What a tetratricopeptide repeat protein from Bacteroidota seems to want from a 68-residue minibinder

The surface to cover here is a run of target helices and the loops between them: greasy, largely aromatic ground in the middle, with charged residues scattered around it. The binder lays two helices across it, with a connecting loop that also makes contact. Every structure and every verdict on binding below is a computer's estimate of how good the interface looks, and no experiment stands behind any of them.

Target sequence: MASFERIEQIKTFLEKTPEDAFLNYALAIEYIALNKDDEAKSIFVKLIEVQPDYFATYYHLAKLYEREANDSKAIATYEAGINVTKRLGEKHALSELSAALEELTF
Starting binder: MDEEEEEAIREIEEAYQKQRKAVLELADEIFRLAPFADSEAFDEAIDIILSAMSEIDRAYDEAVAQFR

In silico complex, binder last:
């Protein structure tokens, strides 16, 4: 559920831990629900920089790039997530990222 | 504020940080999988985690209020 109350709550928690993966991820999801794609994209880009193993980020960032018709960045983002999930042995996430990439490149 | 009060505040702060860290680490493990789970379950889990964070903050505020 998207709401301005949840956004403000998350921002308050982020004051103490500004780089926390979950809090930033949740904030970005709220921004997506409000059609604030640029704000969500900025958060996900930073999450990849500071926590590259937080592989949920790659799926959502790639979807944002698809939505703005930037297929080359979407493909690169899926591929980065696939590499991370292979290294971590995350078979389910790997399968889902691979399926999303196949759908895009068909 | 005397040494005993300073030590009590330090212990409350340490407990607060430990509880906060535990909740966020659990959230991190859950939400690594989030795009691969039901979106309704995902939204509900966010609410549960944020509620737990709020309770931890309120307990901290209440505990330290006796020393203000």
């Amino acid at each position: 559920m998207a709401s301005f109350e949840r956004i403000e709550q998350i921002k308050t928690f982020l004051e103490k831990t500004p780089e926390d993966a979950f809090l930033n991820y949740a904030l970005a999801i709220e921004y997506i629900a409000l059609n604030k794609d640029d704000e969500a994209k900025s958060i996900f880009v930073k999450l990849i920089e500071v926590q590259p193993d937080y592989f949920a980020t790659y799926y959502h960032l790639a979807k944002l790039y698809e939505r703005e018709a930037n297929d080359s960045k979407a493909i690169a983002t899926y591929e980065a997530g696939i590499n991370v999930t292979k290294r971590l042995g995350e078979k389910h996430a790997l399968s889902e990222l691979s399926a999303a990439l196949e759908e895009l490149t068909f | 504020m005397d040494e005993e009060e300073e030590e009590a505040i330090r212990e409350i702060e340490e407990a607060y940080q430990k509880q906060r860290k535990a909740v966020l680490e659990l959230a991190d493990e859950i939400f690594r999988l989030a795009p691969f789970a039901d979106s309704e379950a995902f939204d509900e889990a966010i609410d549960i985690i944020l509620s737990a964070m709020s309770e931890i903050d309120r307990a901290y505020d209440e505990a330290v209020a006796q020393f203000r």

In the starting model, helix 1 of the binder used Y16 and R20 around the target's K16, and A27 and F31 against the target's F22. The loop placed F36 by the target's Y59, A93 and E96. Helix 2 paired D43 and D47 with the target's R6, while I49, L50 and M53 covered F22, F13 and their neighbors. Each mutant below is compared with the incumbent, meaning the best design up to that point.

1. The first mutant combined P35W, D47Y and L50M. P35, in the loop, only grazed the target's Y25, A56 and H60. D47, in helix 2, formed a salt bridge with R6, and L50, also in helix 2, packed against R6, Q9, I10 and F13. The P35W/D47Y/L50M mutant was predicted to lose affinity for the target, so the start remained the incumbent. W35 did reach A56, Y59, A93, E96 and L97, but F36 lost Y59, Y47 merely brushed R6, and M50 now touched I10, F13 and F22. One likely factor is that tyrosine has no negative charge to pair with R6.

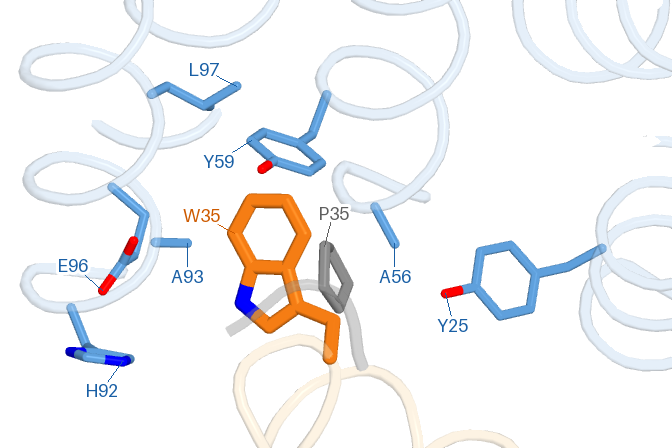
Close-up of P35W, with the old side chain gray, the new one orange, and the target's Y25, A56, Y59, H92, A93, E96 and L97 blue. Here and below, any dashes link polar atoms that lie close in one sampled model; the text counts only contacts that most of the models share.

2. Next came E11A and I46L. E11, in helix 1, had no steady contact with the target; I46, in helix 2, packed against R6. Tagged E11A/I46L, the binder was predicted to bind the target about as before, and the incumbent stayed. A11 still touched nothing, while L46 kept R6 and added F22 and A26. The extra greasy contact looks sensible, but the contacts don't say why it brought no predicted gain.

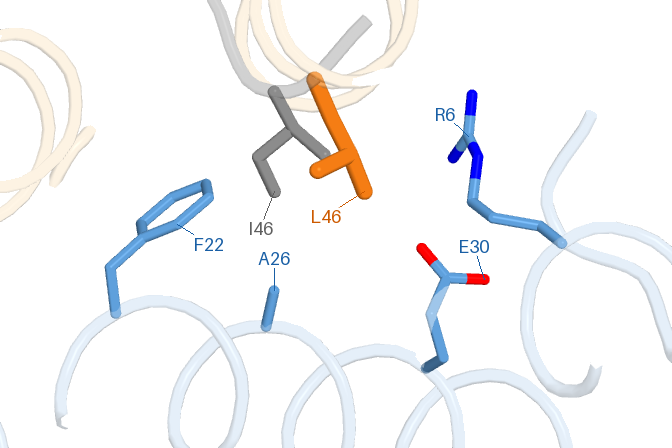
Close-up of I46L beside the target's R6, F22, A26 and E30.

3. This mutant carried Y16E and A37G. Y16, in helix 1, lay against the target's K16, and A37, in the loop, had no steady contact. Following Y16E/A37G, the modelled complex showed essentially unchanged binding, so neither replacement was kept. E16 formed a salt bridge with K16, and G37 just grazed H60. The binder's R20, however, now sat close to K16, positive beside positive, which may have offset the new salt bridge.

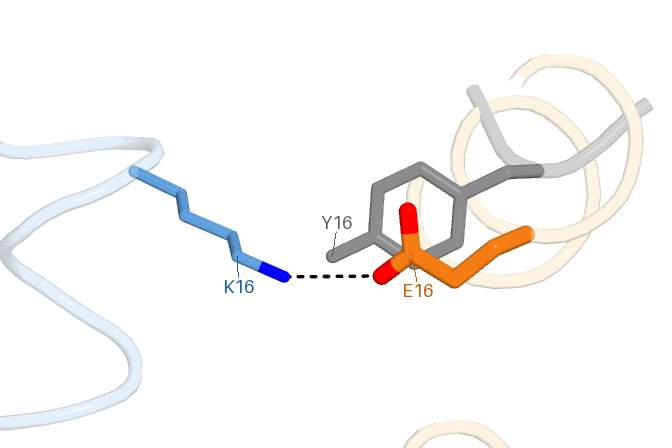
Close-up of Y16E beside the target's K16.

4. Three replacements went in together: F31H, F36I and A45L. F31, in helix 1, packed against F22 and Y25. F36, in the loop, covered Y59, A93 and E96. A45, in helix 2, had no steady contact. Note on F31H/F36I/A45L: predicted binding went up by a wide margin, and all three were carried forward into a new incumbent. H31 packed against the target's Y25 and Y54 and hydrogen-bonded to Y54. I36 touched F55, A56, Y59, A93 and E96, with its backbone hydrogen-bonded to E96. L45 reached F22, as F42 now did, and A37 gained Y59 plus a backbone hydrogen bond to E96. The likely reason is the broader greasy contact, though the three can't be ranked separately.

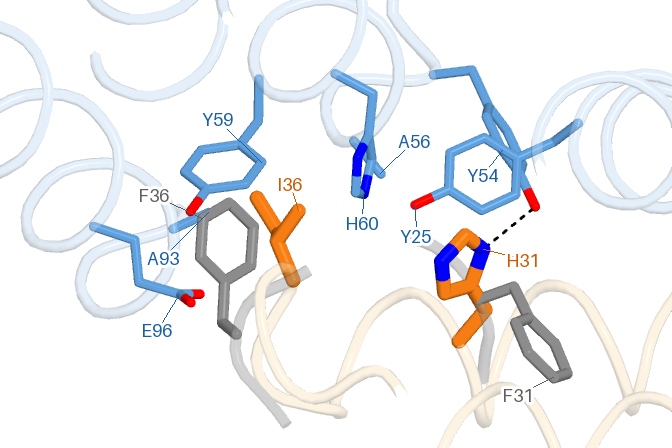
Close-up of F36I and F31H beside the target's Y25, Y54, A56, Y59, H60, A93 and E96.

5. On that incumbent, the next mutant tried R20V, I49E and L50K. R20, in helix 1, packed against K16 and used its side chain to hydrogen-bond to T17 and to the backbone of F13. In helix 2, I49 packed against F22, and L50 against R6, Q9, I10 and F13. The R20V/I49E/L50K mutant was predicted to lose a great deal of affinity for the target, and the incumbent stood. The model never settled on a trustworthy placement, so there are no new contacts to read. Putting two charged side chains where greasy ones had been is a plausible cause.

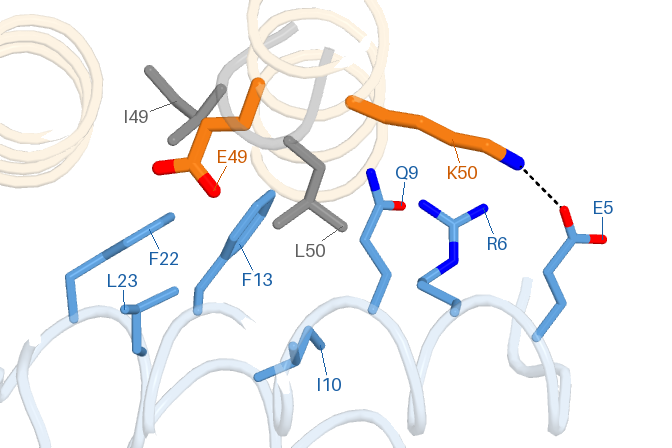
Close-up of L50K and I49E beside the target's E5, R6, Q9, I10, F13, F22 and L23.

6. Here the replacements were A27G and S54Y. A27, in helix 1, packed against F22, and S54, in helix 2, hydrogen-bonded to Q9. Tagged A27G/S54Y, the binder was predicted to bind the target less readily, and both were dropped. G27 had only a light touch on the target's F22 and Y54, and the new tyrosine had no more than that on Q9 and F13. I30 gained F22 and H31 gained F55, but Y16 lost K16, and F42 lost both F22 and Y25. Glycine's missing side chain may explain part of this.

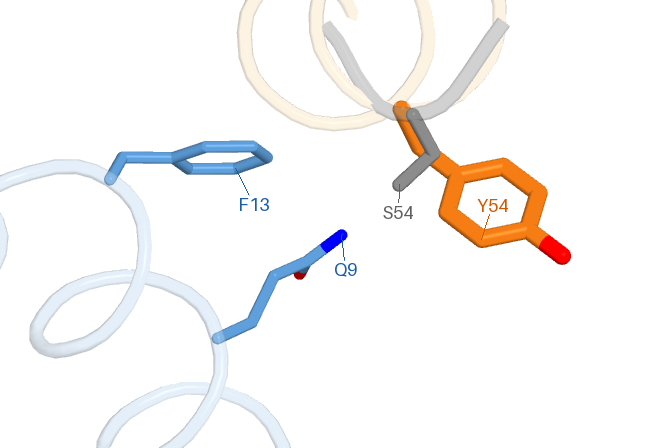
Close-up of S54Y beside the target's Q9 and F13.

7. This mutant paired R32A with I46L, the latter now on a different background. R32, in helix 1, packed against F55 and E90 and made a salt bridge with E90; I46 packed against R6 and A26. Following R32A/I46L, the modelled complex showed improved binding, and both replacements were carried forward. A32 kept F55 but gave up E90, while L46 held R6 and A26 and added F22. The added greasy contact with F22 may have outweighed the lost salt bridge, though the pair was not separated.

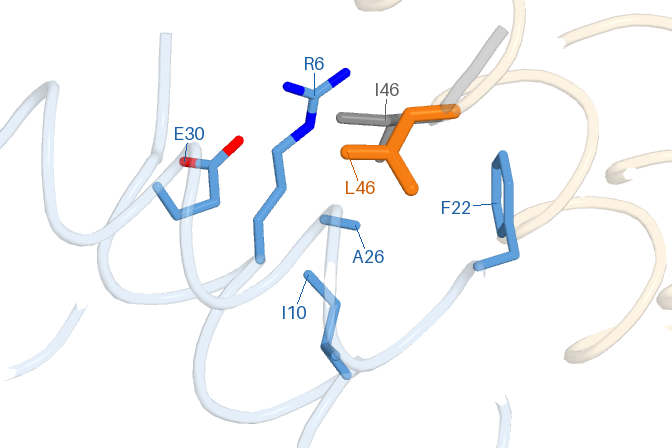
Close-up of I46L, on the newer background, beside the target's R6, I10, F22, A26 and E30.

8. R20A, D47W and I49E were tried on the updated incumbent. R20 still held K16, T17 and the backbone of F13, D47 its salt bridge with R6, and I49 its place against F22. Note on R20A/D47W/I49E: predicted binding went down sharply, and the incumbent was kept. A20 touched nothing steadily, W47 barely met R6, and E49 stayed against F22. D57 picked up a salt bridge with K16, and I36 a backbone hydrogen bond to H60. The short, uncharged alanine could not replace arginine's polar contacts, which probably hurt.

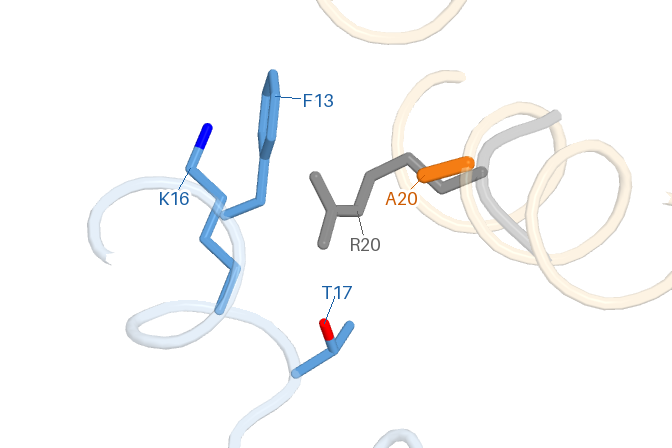
Close-up of R20A beside the target's F13, K16 and T17.

9. The replacements were R20H, A32Y and F42V. R20 made the contacts just described, A32 packed against F55, and F42, in helix 2, covered F22, Y25, A26 and I29. The R20H/A32Y/F42V mutant was predicted to lose much of its affinity for the target, so nothing carried over. H20 kept only T17, Y32 still met F55, and V42 was left with Y25. L24 gained T17, and I36 gained L97 and a backbone hydrogen bond to H60. Valine is much smaller than phenylalanine, which fits the shrunken contact at 42.

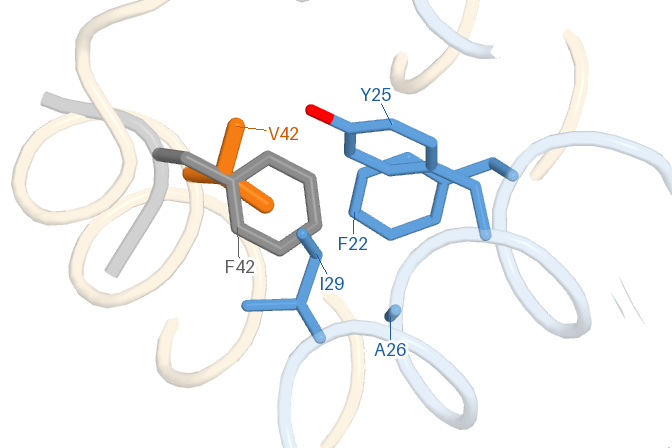
Close-up of F42V beside the target's F22, Y25, A26 and I29.

10. L33K and I49T came next. L33, in helix 1, had no steady contact, and I49 packed against F22. Tagged L33K/I49T, the binder was predicted to bind the target about as well as before, and the incumbent stayed. K33 touched nothing, and T49 remained against F22. H31 gained a hydrogen bond to Y25, while D43 lost the one from its backbone to R6. Threonine still has a methyl group to offer F22, which may be why the swap was tolerated.

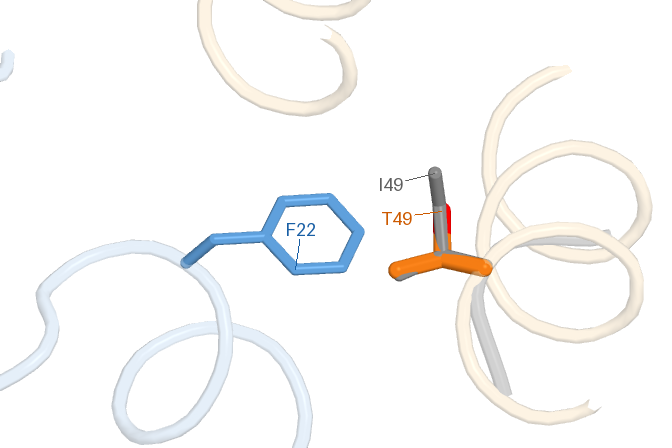
Close-up of I49T beside the target's F22.

11. This one held S54A and D61N, both in helix 2. S54 hydrogen-bonded to Q9; D61 had no steady contact. Following S54A/D61N, the modelled complex showed practically unchanged binding, and neither replacement was adopted. A54 lightly touched Q9 and F13, and N61 touched nothing. Alanine cannot make the serine's side-chain hydrogen bond, so that bond probably contributes little.

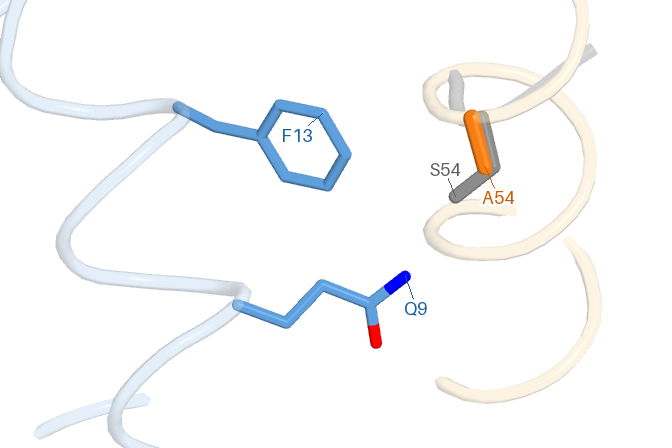
Close-up of S54A beside the target's Q9 and F13.

12. Y16I, M53I and S54Q were combined. Y16 packed against K16, M53, in helix 2, against F13, and S54 hydrogen-bonded to Q9. Note on Y16I/M53I/S54Q: predicted binding went down, and the incumbent held. I16 lost its steady contact, I53 stayed on F13, and Q54 barely met Q9 and F13, while the backbone of I36 gained a hydrogen bond to H60. The clearest loss is at 16, where isoleucine lacks tyrosine's reach and aromatic ring.

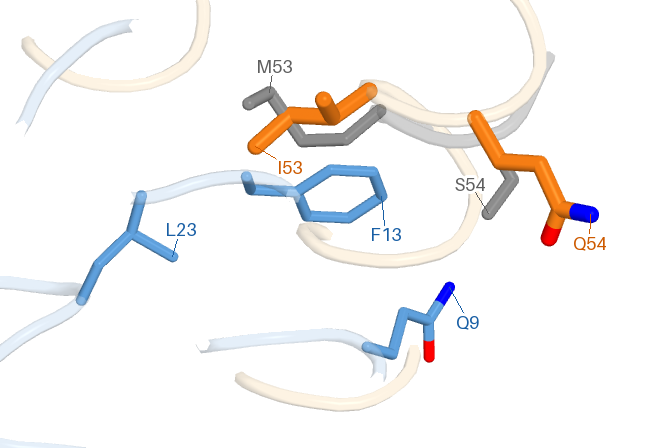
Close-up of S54Q and M53I beside the target's Q9, F13 and L23.

13. The replacements were L50F and D57A, both in helix 2. L50 packed against Q9, I10 and F13, and D57 hardly touched F13. The L50F/D57A mutant was predicted to lose affinity for the target by a large margin and was discarded. F50 kept all three contacts and added L23; A57 made none. D43 gained a side-chain hydrogen bond to the backbone of M1 but lost its backbone one to R6, and Y16 lost K16. Phenylalanine's bulk may have disturbed the fit, but these contacts don't fully explain so large a drop.

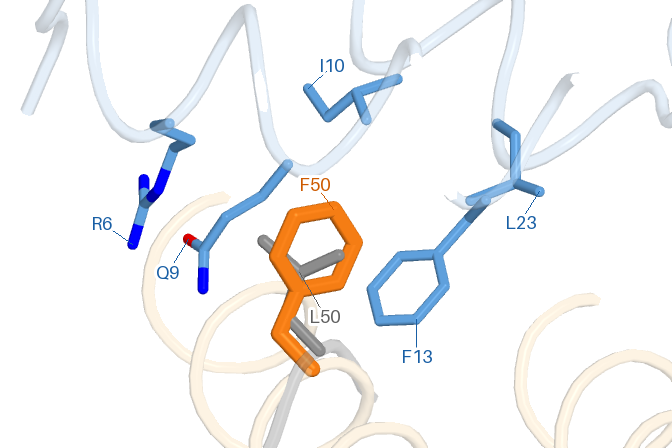
Close-up of L50F beside the target's R6, Q9, I10, F13 and L23.

14. P35V, L46Q and M53F were tried together. P35 now packed against H92, L46 against R6, F22 and A26, and M53 against F13. Tagged P35V/L46Q/M53F, the binder was predicted to bind the target far less readily, and the incumbent remained. No reliable placement emerged, so the new side chains can't be assigned contacts. Polar glutamine in place of greasy leucine is one reasonable suspect.

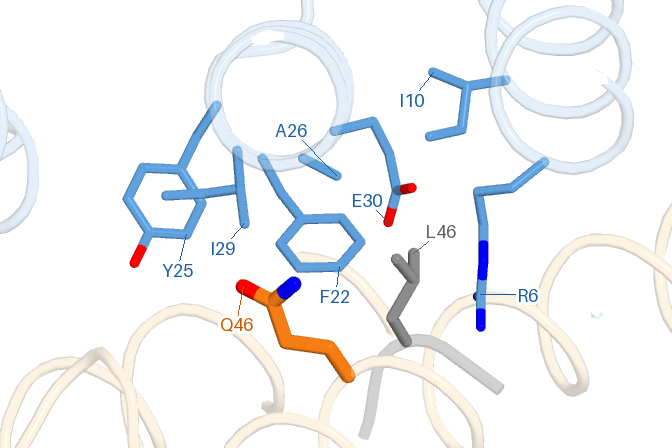
Close-up of L46Q beside the target's R6, I10, F22, Y25, A26, I29 and E30.

15. This mutant had R20V, A32L and L45V. R20 held K16, T17 and the backbone of F13; A32 packed against F55, and L45 against F22. Following R20V/A32L/L45V, the modelled complex showed impaired binding, and all three were dropped. V20 scarcely met T17, L32 covered the target's Y54 and F55, and V45 stayed on F22. D28, H31 and the backbone of I36 gained hydrogen bonds to Y54, Y25 and H60 respectively, while I36 lost A93. Valine cannot hydrogen-bond through its side chain, so the loss at 20 is a likely contributor.

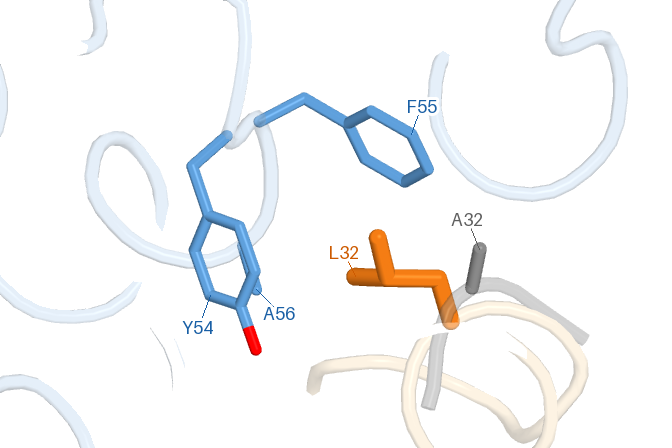
Close-up of A32L beside the target's Y54, F55 and A56.

16. A27M and L45Y both changed residues that packed against F22, one from each binder helix. Note on A27M/L45Y: predicted binding went down steeply, leaving the incumbent in place. M27 still packed there, but Y45 hardly touched F22 and I49 lost it altogether. A32 lost F55 and I36 lost A93, while H31 gained A56 and the backbone of I36 a hydrogen bond to H60. Two larger side chains may have crowded the space around F22.

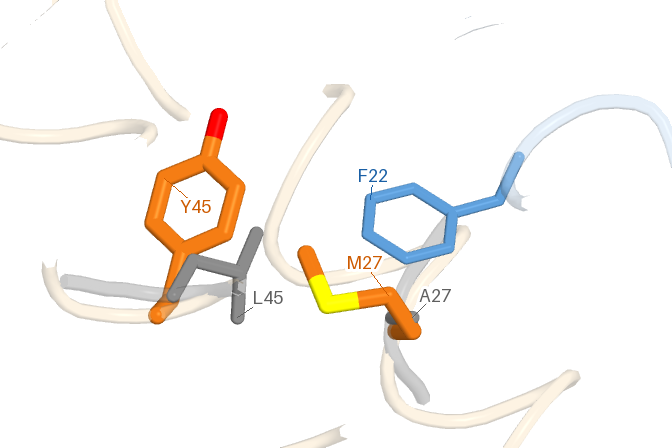
Close-up of A27M and L45Y beside the target's F22.

17. The last mutant carried R20Q, A32M and I49F. The old residues met K16, T17 and the backbone of F13 (R20), F55 (A32) and F22 (I49). The R20Q/A32M/I49F mutant was predicted to lose affinity for the target heavily, and none was kept. Q20 barely touched F13, M32 covered the target's Y54 and F55, and F49 remained on F22. M53 gained L23, D57 gained F13, and the backbone of I36 gained H60. Glutamine is shorter than arginine and uncharged, which fits the loss at 20.

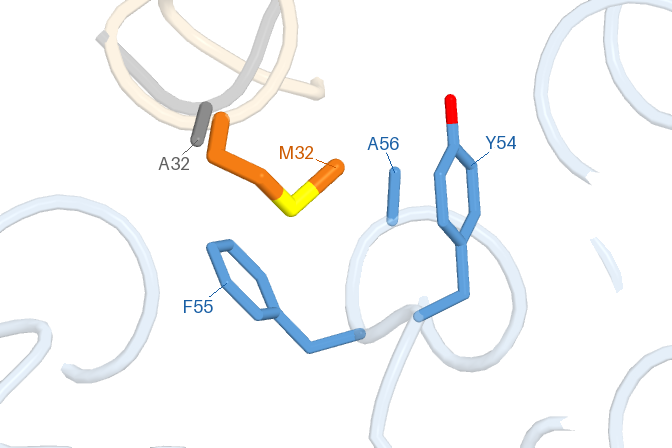
Close-up of A32M beside the target's Y54, F55 and A56.

The overall best was therefore the mutant from paragraph 7, which carries F31H, R32A, F36I, A45L and I46L and was predicted to bind far better than the start.

Final binder: MDEEEEEAIREIEEAYQKQRKAVLELADEIHALAPIADSEAFDELLDIILSAMSEIDRAYDEAVAQFR

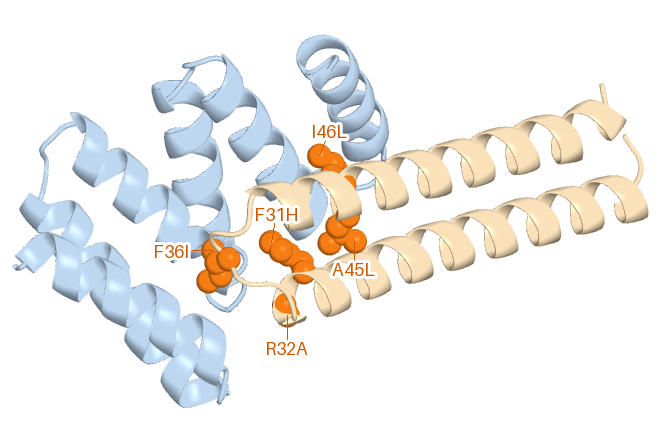
The whole final complex, target pale blue and binder pale orange, with the side chains that differ from the start as orange spheres.

So what does this target want? The predictions favor a greasy helix 2 over F22 and F13: leucine at 45, 46 and 50, phenylalanine at 42 and methionine at 53. Position 49 accepted threonine, but both mutants with glutamate there fell sharply. At 50, methionine, lysine and phenylalanine all appeared in losing mutants, so leucine is the safe choice, though none was tested alone.

In helix 1, keep arginine at 20. All five mutants that replaced it lost ground, always with other changes alongside. Small alanine looks best at 27 and 32, with histidine at 31 facing the target's Y25 and Y54. In the loop, isoleucine at 36 suits the pocket formed by F55, A56, Y59, A93 and E96.

Keep acids at 43 and 47 facing R6; position 43 was never varied, and aromatics at 47 appeared only in losing mutants. Position 54 has some freedom, since alanine was tolerated. Above all, avoid charged or polar swaps in the greasy center, and don't assume that a bigger side chain, or one more contact, means better predicted binding.